Student: The target is a thioredoxin domain-containing protein: MGTGSRAWIKPAIALAVIAGIGFTTYQSLNKHQSAPAVTFLGIKGEKITPDSLKGKVVMVNFWATSCTTCVAEMPEMVETYNKYKGQGLEFVAVAMKYDAPNYVVNFTETRQLPFKVALDVSGDAAKAYGDVSMTPTTFVIDKDGNIIKRYVGKPEFPALHALLEKALKG

The starting binder is a nanobody: EVQLVESGGGLVQPGRSLTLSCAASGFTVSTYFMGWYRQAPGKQRELVAAIFGDFSYEADSVKGRFTISRDNAKNSIYLQMNSLRPEDTALYYCAAEDIYSRSGEIYWGQGTQVTVSS

Predicted structure:
């Protein structure tokens, strides 16, 4: 590379590097993480398998009966599920390992929760979803099995509903 | 009256196998959360394996070596213990919980000793 004729190559290389970084950053920002292939233990002893959830928009909610925020948001989660269940929304409320199974069952029955309730007795579900330690934590999974949103804490429900409506159309 | 009776413990050499049995009476094992626990001298009691409905779990420390199973006709659960190690030496307990009960009471057997030494 000659010094004189290549003086303009440095700006062109810098622009190509910047464009490459921008393209890579854009792809990383748009990359959707596949939901882990977890079989959940339902409180009735049933297996809730990845195959049983295929083709649906799925909310996976990590909670505990001792979590004040989880309990406070539960009526709005019930309302959300009831609004969209006929359109292909599935909802799995996954109780954390530290929660007592009989407390989870009692809560589910007394609050008449309409969605699937599961126990993470091994902690493997929370681990698979990225070492979930804070509750509530909610994942929204689209029909292709990709995580499209993660909420730590109570979500903004109007925004959540808009996201669900968009995902249910796709 | 709920009763759990463990059997099958003993003295074995490392690398050998044992099958523990837990015969239940006063309830149906298929409707309860059933587990195997162990307690080594000077240690806390720890969950080793559990079974509920169609789901089973073995602790990481024994995964691939121990397998829990249930026989509904005999109203019993089992723990198949393969490739036994000296650190598996413990008193092994069967446990049962009706998770639909408000009390949350856990019923325990008397335990069966497993000793692994050369």
């Amino acid at each position: 590379m000659g010094t004189g004729s290549r003086a303009w190559i440095k700006p062109a290389i810098a622009l190509a590097v910047i464009a490459g970084i921008g393209f890579t950053t854009y792809q990383s920002l748009n990359k959707h993480q596949s939901a882990p292939a977890v079989t959940f233990l339902g409180i009735k002893g049933e297996k809730i398998t990845p195959d049983s959830l295929k083709g649906k928009v799925v909310m996976v909610n990590f909670w505990a009966t001792s979590c004040t925020t989880c309990v406070a948001e539960m009526p709005e989660m019930v309302e959300t599920y009831n609004k969209y269940k006929g359109q292909g929304l599935e909802f799995v409320a996954v109780a954390m390992k530290y929660d007592a199974p009989n407390y989870v069952v009692n809560f589910t029955e007394t609050r008449q929760l309409p969605f699937k309730v599961a126990l993470d007795v091994s902690g493997d579900a929370a681990k698979a979803y990225g070492d979930v330690s804070m509750t509530p934590t909610t994942f929204v999974i689209d029909k292709d099995g990709n995580i499209i949103k993660r909420y730590v804490g109570k979500p903004e429900f109007p925004a959540l509903h808009a996201l669900l409506e968009k995902a249910l159309k796709g | 009256e709920v009763q759990l009776v463990e059997s099958g413990g003993g003295l074995v050499q490392p690398g050998r196998s044992l099958t523990l049995s837990c015969a239940a009476s006063g309830f149906t094992v298929s409707t309860y959360f059933m587990g195997w626990y162990r307690q080594a001298p000077g240690k806390q009691r720890e969950l080793v394996a559990a079974i509920f409905g169609d789901f089973s779990y073995e602790a990481d420390s024994v995964k691939g070596r121990f397998t829990i199973s249930r026989d509904n006709a005999k109203n019993s659960i089992y723990l198949q213990m393969n490739s036994l190690r000296p650190e598996d030496t413990a008193l092994y307990y069967c446990a049962a919980e009706d998770i639909y009960s408000r009390s949350g009471e856990i019923y325990w057997g008397q335990g069966t000793q497993v000793t692994v030494s050369s």

Residues are numbered sequentially along each chain. All structures and binding outcomes here are predictions from modeled complexes, not measurements.

The first variant changes the binder's F to L at position 52, in CDR2, where the ring rests against the target's L41 and G45. Does that weaken the interaction?

Tutor: Yes, it is predicted to weaken it, so the starting design remains the current lead. The variant has no reliably modeled position on the target, which leaves the cause unclear.

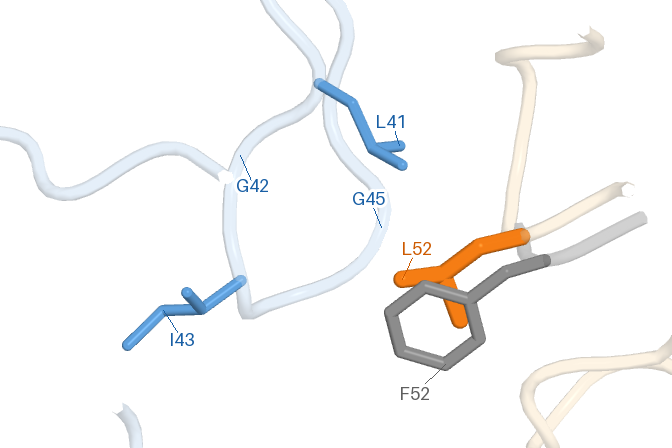
F to L at position 52, with the old side chain gray, the new one orange, and target residues L41, G42, I43 and G45 blue. In every panel, a dashed line is a polar contact in that particular model; only those that persist from model to model count as bonds in the text.

Student: In CDR3, I99 lies against the target's P101 and V105, and G104 grazes its N102. Briefly, what should I expect from I to Y at position 99 with G to V at position 104?

Tutor: Expect diminished binding. No dependable bound arrangement emerges. Both changes add bulk, so crowding is plausible, but neither can be singled out.

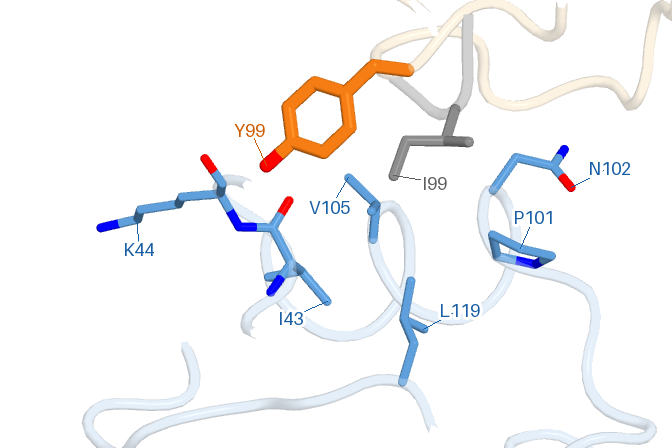
I to Y at position 99, overlaid on the earlier design's pose near target residues P101, N102 and V105.

Student: Binder F33, in CDR1, contacts target V121, and binder F55, in CDR2, contacts target L41. Rate F to L at position 33 with F to G at position 55.

Tutor: Most likely highly beneficial, and this variant becomes the current lead. Both new residues touch the target only lightly, and binder D54 leaves target K47. However, the binder's framework residue L47 now settles against target V121 and S122, and its Y57 hydrogen-bonds to that serine. Removing bulk may let the surfaces fit together better, though the credit belongs to the pair.

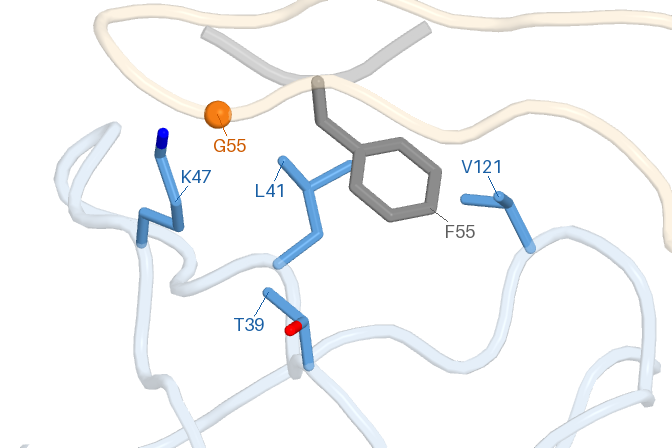
F to G at position 55, with target residues T39, L41, K47 and V121.

Student: CDR3's E97 and I99 both contact target P101, and I99 also meets target V105. Does E to H at position 97 with I to N at position 99 disrupt association?

Tutor: Yes, the predicted disruption is severe, and the binder cannot be placed with confidence. Polar asparagine may suit that nonpolar patch poorly, but the histidine could also contribute.

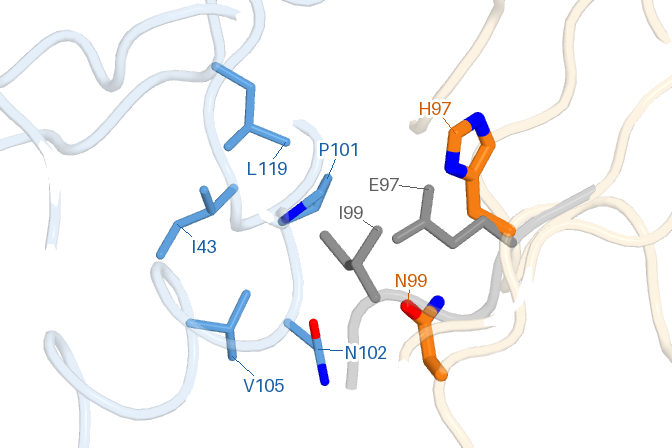
I to N at position 99 and E to H at position 97, overlaid on the earlier design's pose near target P101 and V105.

Student: Y100 in CDR3 hydrogen-bonds to the backbone of target I43 and leans on target V105. Does Y to N at position 100 favor or disfavor binding?

Tutor: It strongly disfavors predicted binding. The asparagine loses the hydrogen bond and only brushes target V105 and E109, and new packing elsewhere does not compensate. It is probably too short to bridge the target's loop and helix as tyrosine does.

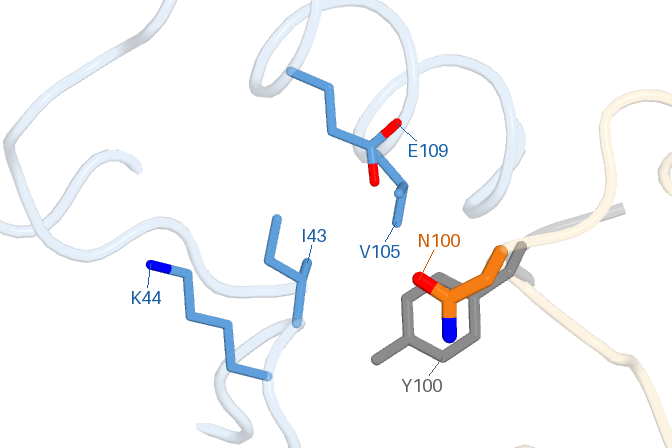
Y to N at position 100, with target residues I43, K44, V105 and E109.

Student: In CDR2, G53 skims target G45, while G55 skims target L41, G45 and K47. Is G to N at position 53 with G to R at position 55 tolerated without loss of affinity?

Tutor: No, predicted affinity falls sharply, and no trustworthy complex emerges. The loop may need glycine's small size or backbone freedom at one or both positions.

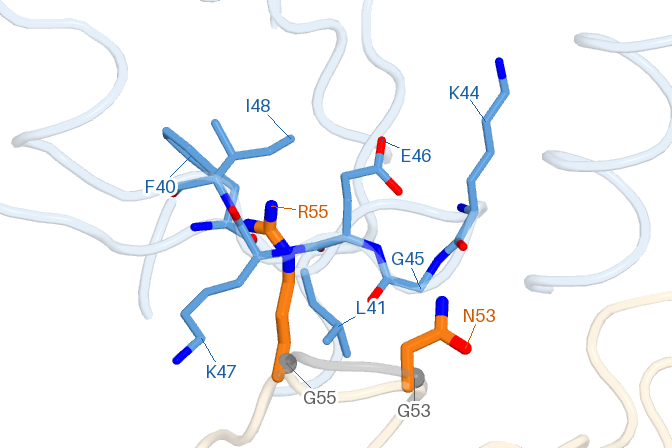
G to R at position 55 and G to N at position 53, overlaid on the earlier design's pose near target L41, G45 and K47.

Student: In the current lead, F52 sits against target L41, I43 and G45. Does F to L at position 52 weaken the interaction in this setting?

Tutor: No, the modeled interaction tightens, making this the current lead. Leucine keeps those contacts, binder G55 gains a backbone hydrogen bond with target G45, and binder D60 meets target D124. The same change hurts the starting design, so its effect appears to depend on positions 33 and 55. With less bulk there, leucine may let CDR2 sit closer.

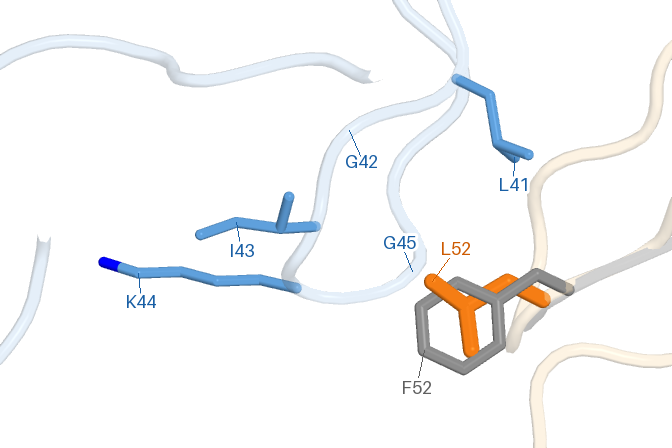
F to L at position 52, with target residues L41, I43 and G45.

Student: CDR2's Y57 both packs against and hydrogen-bonds to target S122 and D124, while binder I99 rests on target P101 and V105. In short, what is the expected effect of Y to F at position 57 with I to L at position 99?

Tutor: It is expected to diminish binding. F57, lacking the hydroxyl, loses those bonds and lies against target V121 and S122. L99 keeps the same partners, but binder Y100 loses its bond to target I43. Leucine's different branching might shift that neighbor, although this variant cannot separate the changes.

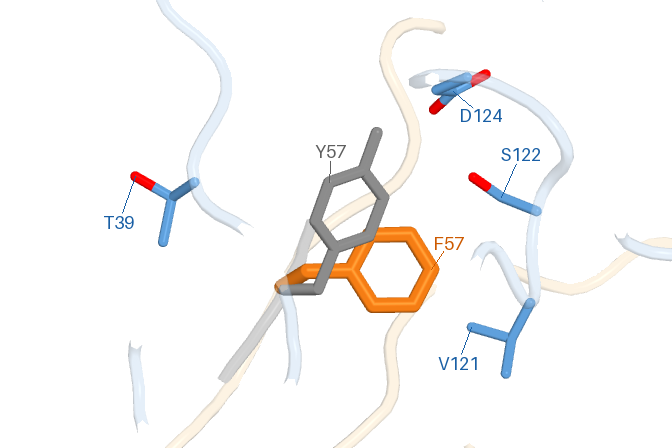
Y to F at position 57, with target residues V121, S122 and D124.

Student: S101 in CDR3 hydrogen-bonds through its backbone to target N102. How would you rate S to L at position 101?

Tutor: Harmful, most likely. The bond disappears, and leucine makes only glancing contact with N102. Since the bond comes from the backbone, the larger side chain may act by altering the loop's shape.

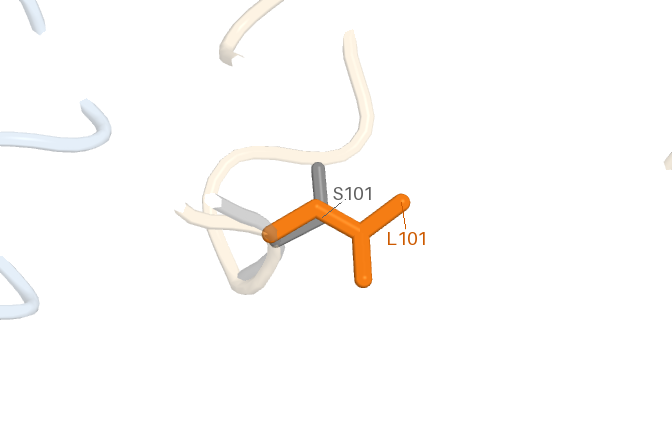
S to L at position 101, with no target residue close enough to be drawn.

Student: Binder G55 shares a backbone-to-backbone hydrogen bond with target G45. Does G to R at position 55, on its own, disrupt association?

Tutor: Yes, association is predicted to suffer badly, with no convincing bound arrangement. Arginine thus does damage without any change at position 53. It may obstruct the close backbone approach, and nearby target K47 could repel its charge.

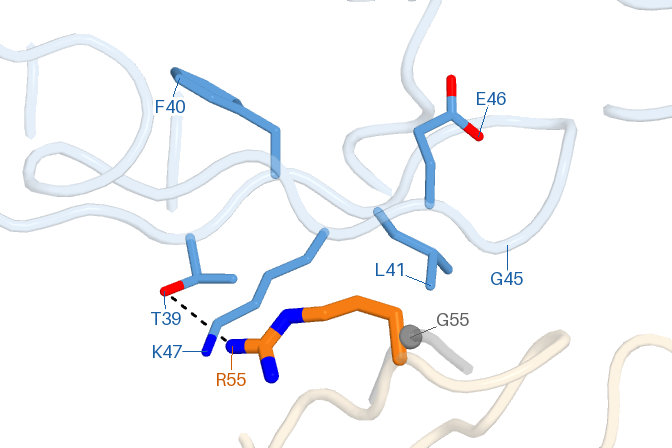
G to R at position 55, with target residues L41, G45, E46 and K47.

Student: Return to binder I99, against target P101 and V105. Does I to F at position 99 favor or disfavor binding?

Tutor: It heavily disfavors binding in the prediction, and the binder's placement becomes uncertain. Phenylalanine is also nonpolar, so this helical patch probably selects for size and shape as well.

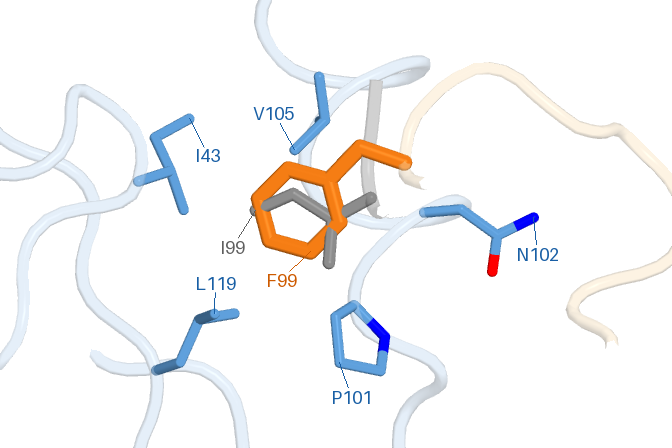
I to F at position 99, with target residues I43, P101, V105 and L119.

Student: Binder Y57 still has its hydrogen bonds and packing with target S122 and D124. Is Y to I at position 57 tolerated without loss of affinity?

Tutor: Yes, and predicted affinity even improves, so this becomes the current lead. Isoleucine gives up those bonds and nestles against target V121. A compact nonpolar contact may be worth more here than polar bonds that compete with water. Phenylalanine also reaches V121, but the accompanying change at position 99 obscures its own effect.

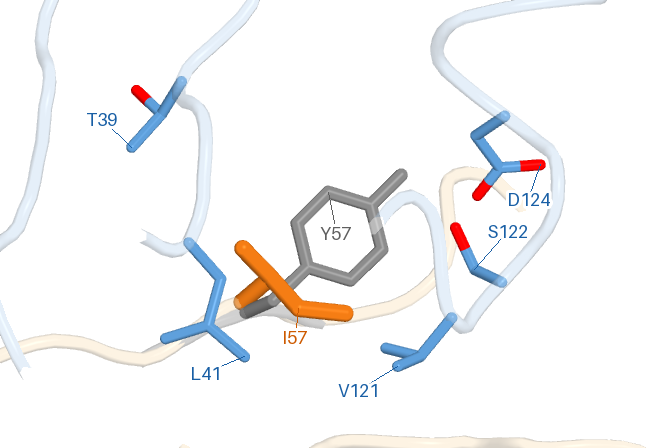
Y to I at position 57, with target residues V121, S122 and D124.

Student: I106 in CDR3 has no lasting contact with the target. Does I to T at position 106 weaken the interaction?

Tutor: No, the computed interaction is essentially unaffected, and the current lead stays. Threonine makes no stable contact either, which probably explains the indifference.

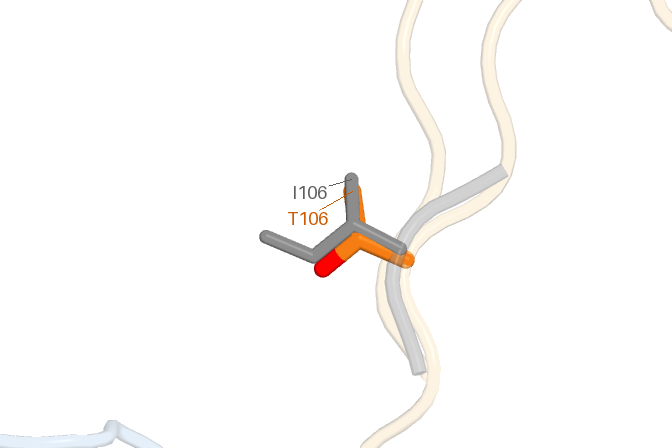
I to T at position 106, with no target residue close enough to be drawn.

Student: Binder L33 lightly touches target L41, P101, L119 and V121, and binder G104 grazes target N102. What is the short answer for L to M at position 33 with G to Q at position 104?

Tutor: No appreciable effect is expected, so neither change is kept. Methionine fits against target P101, L119 and V121, while glutamine hydrogen-bonds to target N102 and Y103 and rests on the latter. The cost of ordering these flexible side chains may offset the added contacts.

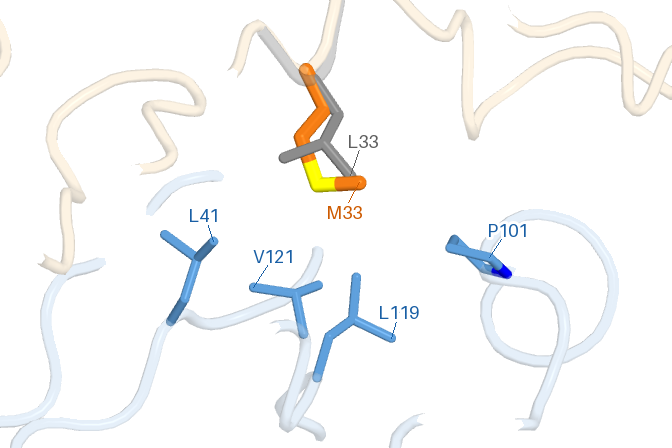
L to M at position 33, with target residues L41, P101, L119 and V121.

Student: S56 in CDR2 just reaches target T39, L41 and K47. Rate S to K at position 56.

Tutor: Neutral, most likely, so serine stays. Lysine only brushes T39 and L41, and its charge can probably remain in water.

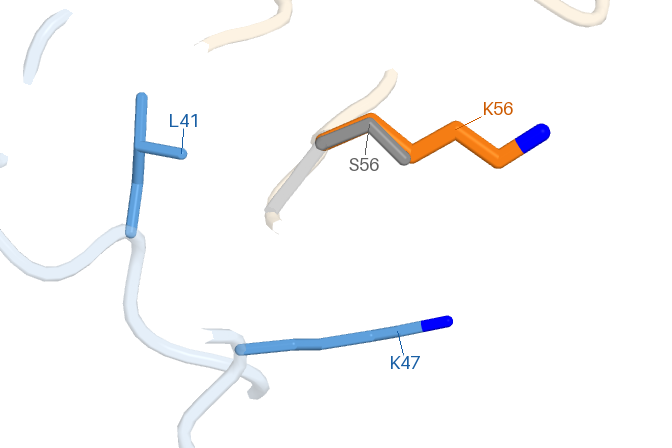
S to K at position 56, with target residues L41 and K47.

Student: Consider binder G55 again, with its backbone bond to target G45. Does G to I at position 55 disrupt association?

Tutor: Yes, modeled association is weaker. Isoleucine presses against target L41, G45, E46 and K47, but the backbone bond is gone. As with arginine, a side chain here may hold the backbones apart.

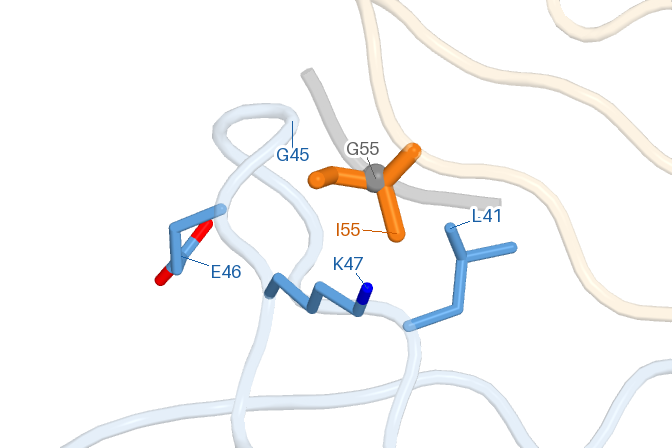
G to I at position 55, with target residues L41, G45, E46 and K47.

Student: Binder E97 lies against target P101. Does E to I at position 97 favor or disfavor binding?

Tutor: It is predicted to do neither, and glutamate stays. Isoleucine has only slight contact with P101, suggesting that neither the charge nor snug packing is essential here.

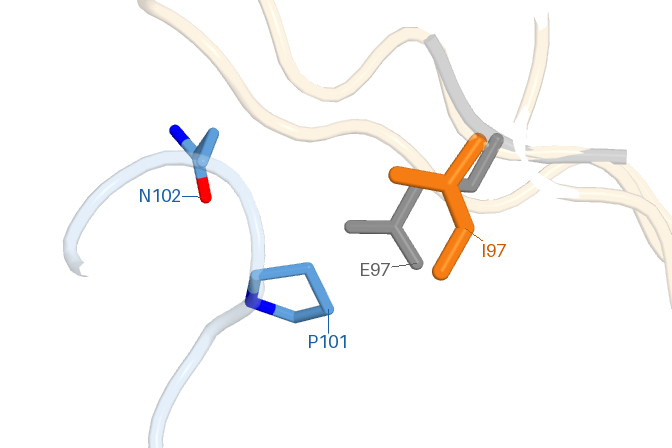
E to I at position 97, with target residues P101 and N102.

Student: Which design is best overall?

Tutor: The current lead, which is predicted to bind far better than the start. It carries F to L at positions 33 and 52, F to G at position 55, and Y to I at position 57.

Its sequence is: EVQLVESGGGLVQPGRSLTLSCAASGFTVSTYLMGWYRQAPGKQRELVAAILGDGSIEADSVKGRFTISRDNAKNSIYLQMNSLRPEDTALYYCAAEDIYSRSGEIYWGQGTQVTVSS

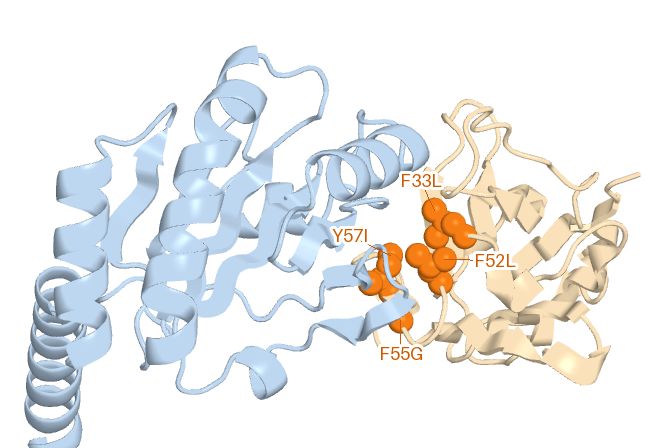
The whole final complex, with the target pale blue, the binder pale orange, and side chains that differ from the start as orange spheres.

Student: What does this target want from a binder?

Tutor: The predictions favor compact nonpolar side chains and a close backbone approach. Along the target's loop and strand around I43 and G45, they favor binder G55, which joins D54 in backbone bonding to target G45, and binder L52 once L33 and G55 are in place. Target V121 suits aliphatic partners, supplied by binder L47 and I57.

At the target's helix, they favor binder I99 against target P101 and V105, and binder S101 with its backbone bond to target N102. Binder Y100 supplies both a ring for target V105 and a hydrogen bond to the backbone of target I43.

They disfavor bulk at binder position 55, an aromatic ring at 99, a short polar replacement at 100 and leucine at 101. Positions 56, 97 and 106 each tolerate a substitution without gain. Extra contacts alone do not ensure better predicted binding, and a change's value can depend on the residues around it.